Tuning a minibinder against a Helicobacter suis hydrogenase expression/formation protein

A lone tyrosine, set in a helix near the end of the chain, is the landmark of this binding site. Around it lie methionines, isoleucines and the chain's own N-terminus, with a strand-and-loop patch further along. The target is a hydrogenase expression/formation protein from Helicobacter suis, or possibly one domain of it, and the binder is a helical protein of 89 residues.

Target sequence: MCLAIPSKVIALKDNVAILETMGVQREASLDLMEEEVKVGDFVLLHIGFVVSKIDTADALESLKLYAQMIANMGDDA

Starting binder: SPSLRERAMQVFFRHLKKLKRIVERLEREGKNSPRVNQLKQELNDIAIEMAELLTAIMAAPDEEAERLAEEFFAHAEEFERVYEEARRQ

Predicted structure:
Amino acid sequence: MCLAIPSKVIALKDNVAILETMGVQREASLDLMEEEVKVGDFVLLHIGFVVSKIDTADALESLKLYAQMIANMGDDA
Amino acid sequence: SPSLRERAMQVFFRHLKKLKRIVERLEREGKNSPRVNQLKQELNDIAIEMAELLTAIMAAPDEEAERLAEEFFAHAEEFERVYEEARRQ
């Protein structure tokens, strides 16, 4: 089971993607990518770089699982 | 007591929950300074590394999983320090 945290591409400018990851927006470089990245794609982010695309259905399934796991946790407030 | 892998899994999702909560709070309060944005990015980066380490822990034999878990829990401690700073914003 892969527990990668998907990042969604919300904008592109030059060779930089604007990503949303767990509600946090940030920039990441596309310099390592061999294939085209489009707005709406899900990607794997590593140390400021986009390193691969993630299948959309797989990314959405992972995000749904993470939301369910978080919702089911007890609070340690 | 929970196994090493169970404990790492619990810590990971607890930290994801903390990340979700702090980001939602900071957004709700209109906090968007460069410092706040830096802290949110740091929490994200640590969580991404924890996810990578957890994936490796779940796939590794027990001896290797113990070694990877030491690194995972060190990142979890760093997450807590950054999280506490984010809470003070």

Every structure and effect described here comes from computational prediction, and none has been confirmed by experiment.

At the start, the binder's first helix lays F13 and L16 against target Y66 and its neighbors, while the second helix runs from target V24 and R26 to target L3. Each variant is compared with the template, meaning the best design so far.

1. What happens with V23T+E49K, one change in each of the first two helices? Result: the variant is expected to be a much weaker binder. Binder V23 rests against target G23 and V24, whereas E49 has no steady partner. Threonine puts a hydroxyl into that nonpolar contact, and lysine reverses a charge. The variant has no reliable modelled placement on the target, and the loss cannot be assigned to either change alone.

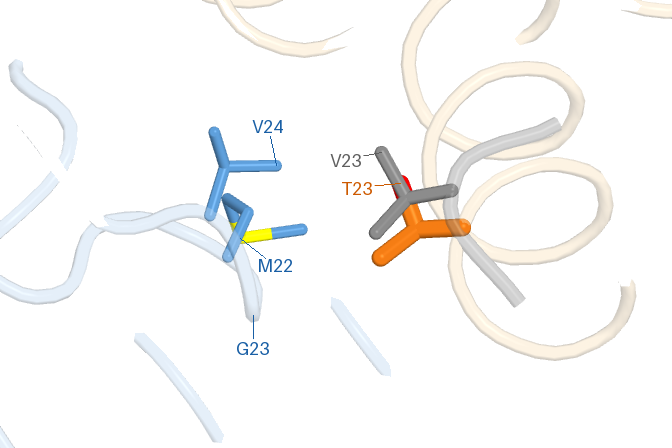
V23T beside target M22, G23 and V24, with the old side chain in gray, the new one in orange and the target's residues in blue. These views use one predicted model apiece and draw its polar contacts as dashes; only those that persist from model to model count as bonds in the text.

2. How does K40W fare in the second helix? Result: it is expected to reduce affinity sharply. Binder K40 lies against target V24, a contact that lysine can make with the hydrocarbon part of its side chain. Tryptophan is far broader and stiffer, and may be hard to fit here, although the predicted complex is too uncertain to show a specific clash.

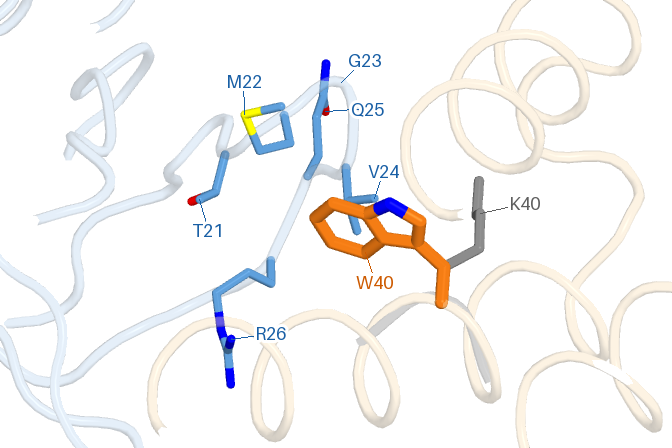
K40W laid onto the template's pose, near target residues T21 through R26.

3. What does L16R do in the first helix? Result: a large drop in affinity is expected. Binder L16 sits against target Y66 and I70, a greasy surface well suited to leucine. Arginine would bring a charge that is costly to shield from water, which probably explains the loss. No dependable binding arrangement emerges for this variant.

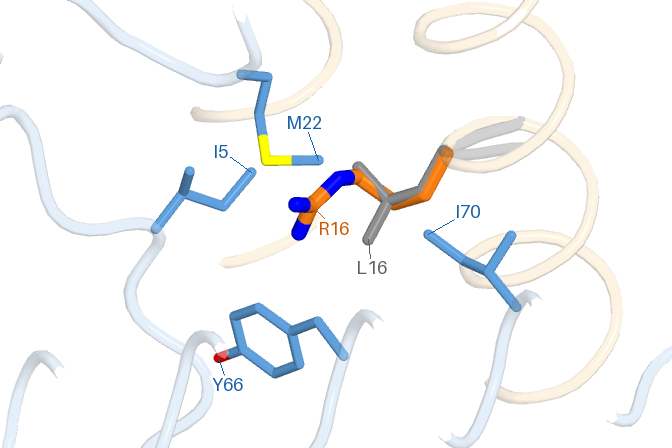
L16R laid onto the template's pose, with target I5, M22, Y66 and I70.

4. And if the same change comes as part of F13L+L16R? Result: this variant is also expected to be a far weaker binder, and its position on the target is unresolved. In the template, binder F13 spreads its ring across target Y66, M69 and M73. Leucine keeps the hydrophobic character but offers less surface. Since L16R is very damaging by itself, the pair says little about leucine at position 13.

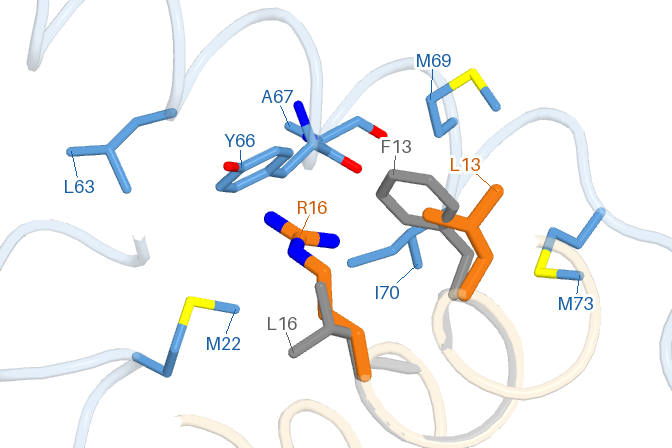
F13L+L16R laid onto the template's pose, with target residues including Y66, M69, I70 and M73.

5. What about K40F+T55L, toward opposite ends of the second helix? Result: the pair is expected to reduce affinity greatly. Phenylalanine replaces the lysine beside target V24, and leucine lacks the hydroxyl that lets binder T55 hydrogen-bond to the backbone of target L3. Either could matter, but the prediction settles on no trustworthy complex, and this variant cannot separate them.

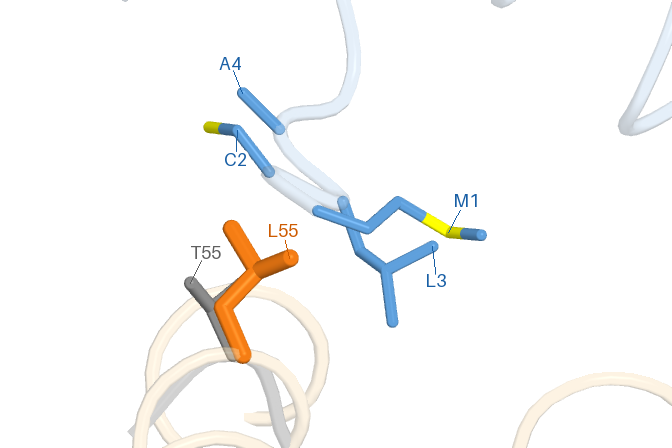
T55L laid onto the template's pose, next to target M1, C2, L3 and A4.

6. How does A51I play out in the second helix? Result: affinity is expected to stay about the same, so the template is unchanged. Binder A51 touches target I5, while isoleucine reaches L3, A4 and Y66 as well. Binder L16 also picks up target M22. The contacts do not explain the flat outcome, a reminder that touching more of the target need not improve a design.

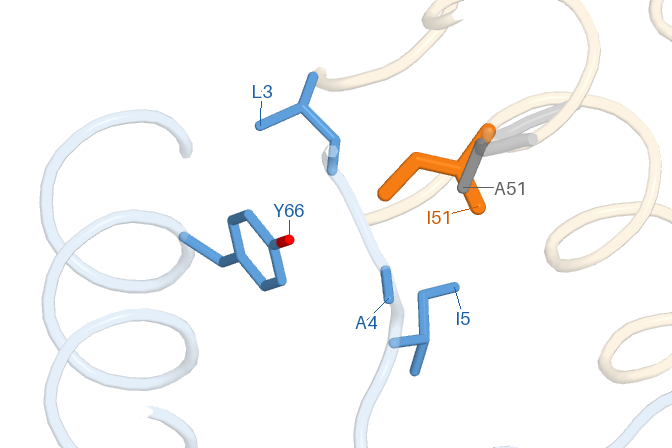
A51I among target L3, A4, I5 and Y66.

7. What is the effect of F13K? Result: the variant is expected to bind much more weakly. Lysine still lies along target M69 and M73 but loses the phenylalanine's contact with Y66. Nearby, binder F12 trades target I5 for Y66, and binder K20 meets target I70. These adjustments apparently cannot make up for replacing an aromatic ring with a charged chain on a hydrophobic patch.

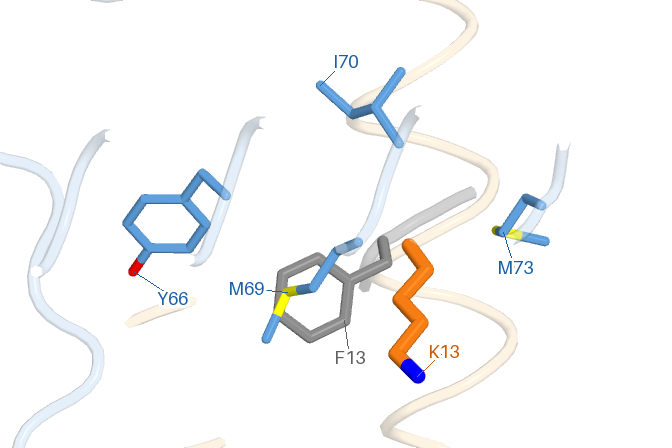
F13K facing target Y66, M69, I70 and M73.

8. What does K40F do on its own? Result: it is expected to reduce affinity steeply. The ring still touches target V24, and binder Q41 gains a hydrogen bond to the backbone of target Q25. In the first helix, however, L16 loses target Y66 and L19 loses target M22. A bulky ring here may shift how the whole binder sits. This change alone could account for the loss in variant 5, which leaves the effect of T55L unknown.

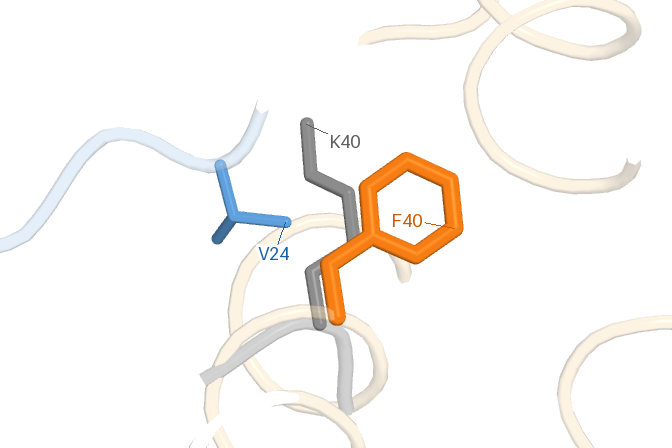
K40F next to target V24.

9. How does K40N compare? Result: the variant is expected to be a weaker binder, though the drop is smaller than with either aromatic residue. Asparagine keeps the contact with target V24, so the contacts offer no clear explanation. All the replacements tried here lose lysine's positive charge and its long, flexible chain, and either feature may be important.

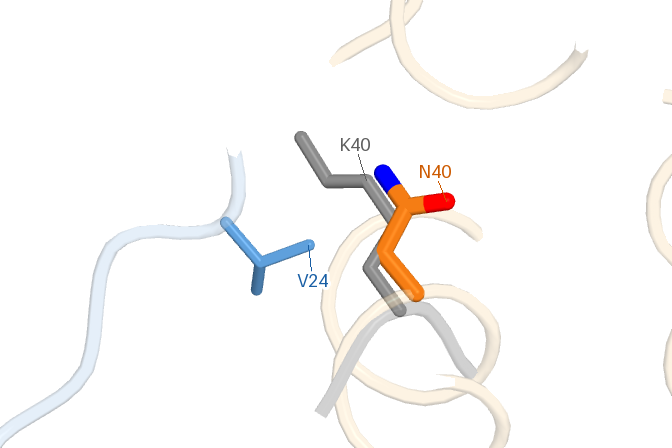
K40N next to target V24.

10. What comes of L16Q+K17S, at adjacent positions in the first helix? Result: a much weaker binder is expected, with no well-defined docking arrangement. Glutamine puts a polar amide where leucine meets target Y66 and I70. Serine is probably too short to copy binder K17, which leans on target I70 and hydrogen-bonds to the backbone of M73. The outcome fits a need for a hydrophobic residue at 16, but neither change is isolated.

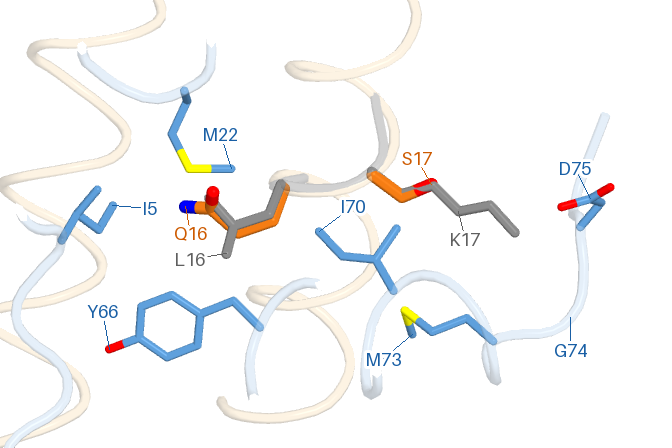
L16Q+K17S laid onto the template's pose, with target residues including Y66, I70, M73 and G74.

11. What happens with A51G+L54A in the second helix? Result: the pair is expected to enhance affinity, and this variant becomes the template. Position 51 gives up target I5 and only grazes L3 and A4, while alanine at 54 keeps the leucine's contact with L3. The gains appear in the binder's first helix, where M9 reaches target M1, and F12 and F13 both meet target L3. Trimming the side chains may let the target's N-terminus settle between the helices. The credit belongs to the pair, since neither change is tested alone.

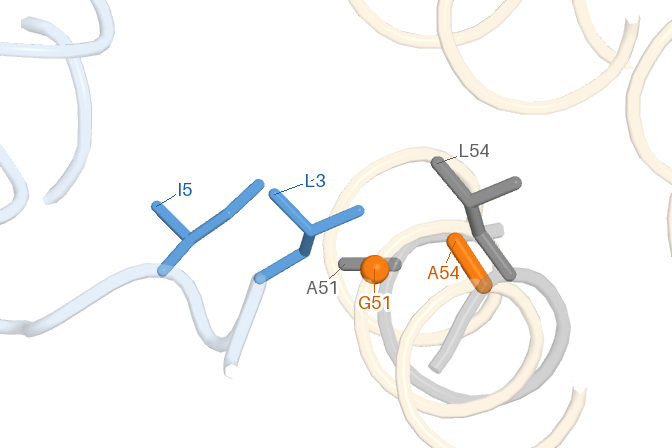
A51G+L54A beside target L3 and I5.

12. How does F13E fare on this template? Result: it is expected to reduce affinity by a wide margin. Glutamate stays against target M69 and M73 but loses L3 and Y66. As with lysine, binder F12 meets target Y66 and binder K20 meets I70. Opposite charges give similar losses, which suggests that the site needs a large nonpolar side chain here.

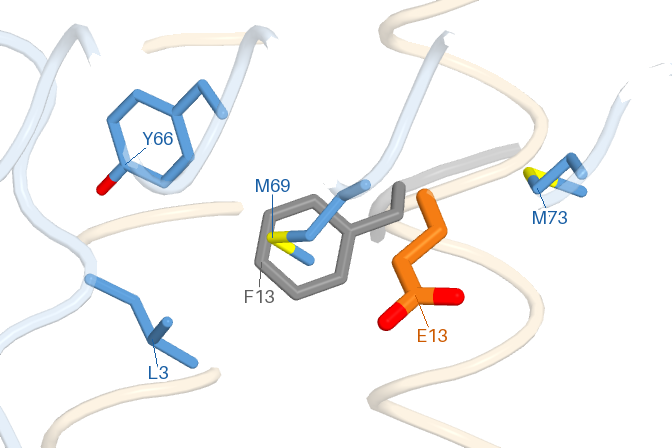
F13E with target L3, Y66, M69 and M73.

13. What does N44A do in the second helix? Result: the variant is expected to be a stronger binder and takes over as the template, carrying A51G+L54A with it. Binder N44 touches target T21 and V24 and hydrogen-bonds to the T21 backbone. Alanine keeps only V24, while binder Q41 gains a hydrogen bond to the backbone of target Q25. That bond also appears with K40F, so it is no guarantee of improvement. Alanine may help by fitting more easily against the valine and by favoring a helix more than asparagine does.

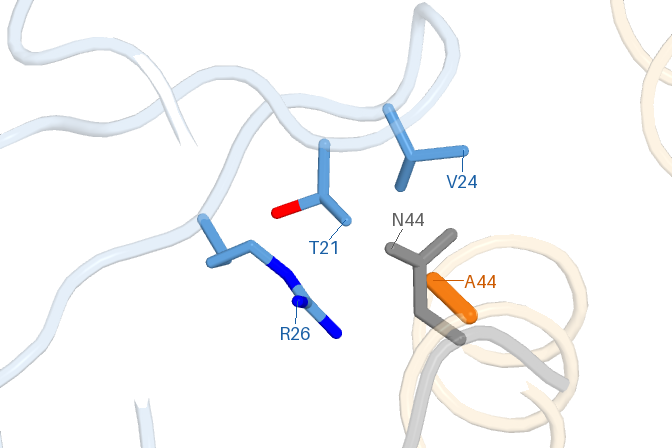
N44A near target T21, V24 and R26.

14. What is the effect of E27R in the first helix? Result: affinity is expected to be essentially unchanged, and the template stays. Neither glutamate nor arginine makes a lasting contact with the target, which is probably why reversing this charge matters so little.

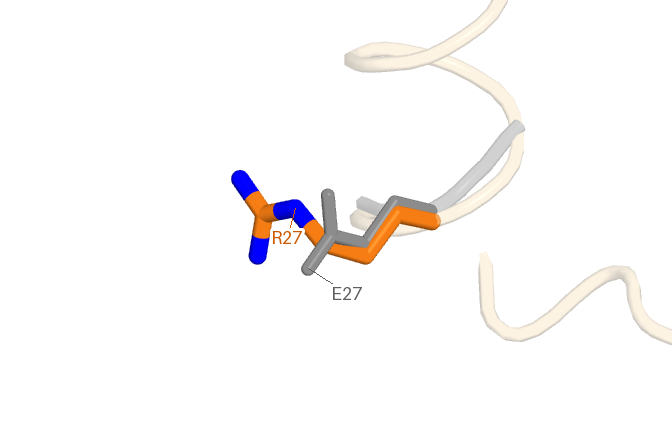
E27R, with no target residue close enough to be drawn.

15. What about E27R+Y83H, which extends to the third helix? Result: the variant is expected to bind about as well as the template and is not carried forward. Histidine is smaller and more polar than tyrosine, but neither binder position engages the target steadily, before or after the change.

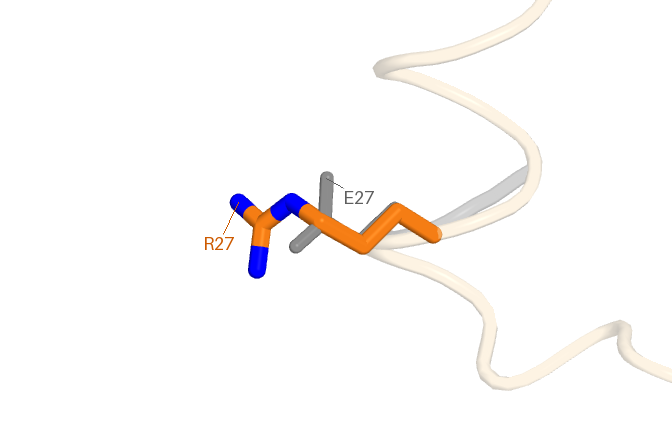
E27R in the double variant, with no target residue near enough to show.

16. How does E42Q turn out in the second helix? Result: no real change in affinity is expected, so the template holds. The swap removes a negative charge while keeping nearly the same shape. Although its binder neighbor Q41 is at the interface, position 42 has no steady target contact with either side chain.

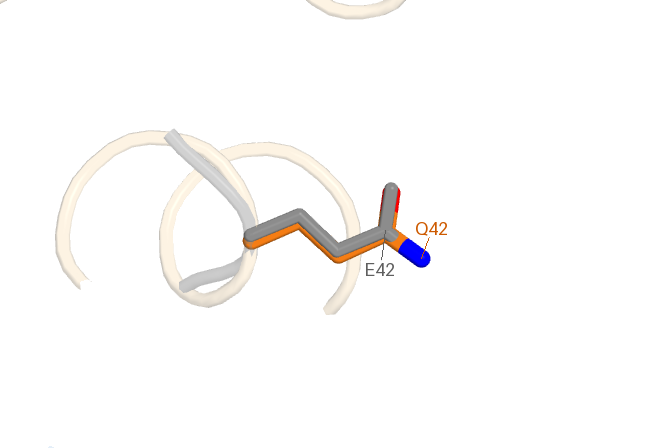
E42Q, with no target residue within drawing range.

The best design overall is variant 13, which combines N44A+A51G+L54A. It is expected to be a much stronger binder than the starting design, and its interface is predicted with confidence.

Final binder: SPSLRERAMQVFFRHLKKLKRIVERLEREGKNSPRVNQLKQELADIAIEMGELATAIMAAPDEEAERLAEEFFAHAEEFERVYEEARRQ

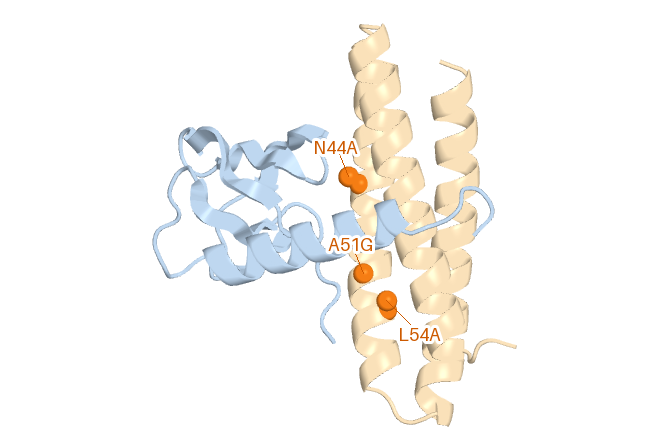
The whole final complex, with the target in pale blue, the binder in pale orange and the side chains that differ from the start as orange spheres.

What does this target want from a binder? The predictions favor a hydrophobic face on the first helix. Binder F13 covers target L3, Y66, M69 and M73, and L16 lies against Y66 and I70. M9 and F12 meet the target's N-terminal stretch, and L19 meets M22.

Polar contacts frame that face in the final model. Binder K17, Q41 and T55 hydrogen-bond to the backbone of target M73, Q25 and L3, respectively, while binder R21 and D45 form salt bridges with target D75 and R26. None of these binder positions is changed in isolation, so their individual value is uncertain.

On the second helix, where binder I48 rests on target I5 and T21, the predictions favor lysine at 40 and small residues further along: alanine at 44, and glycine at 51 together with alanine at 54. Changes at 27, 42 and 83 make little difference. The choices to avoid, by these predictions, are a charged side chain at 13 or 16 and an aromatic ring or asparagine at 40.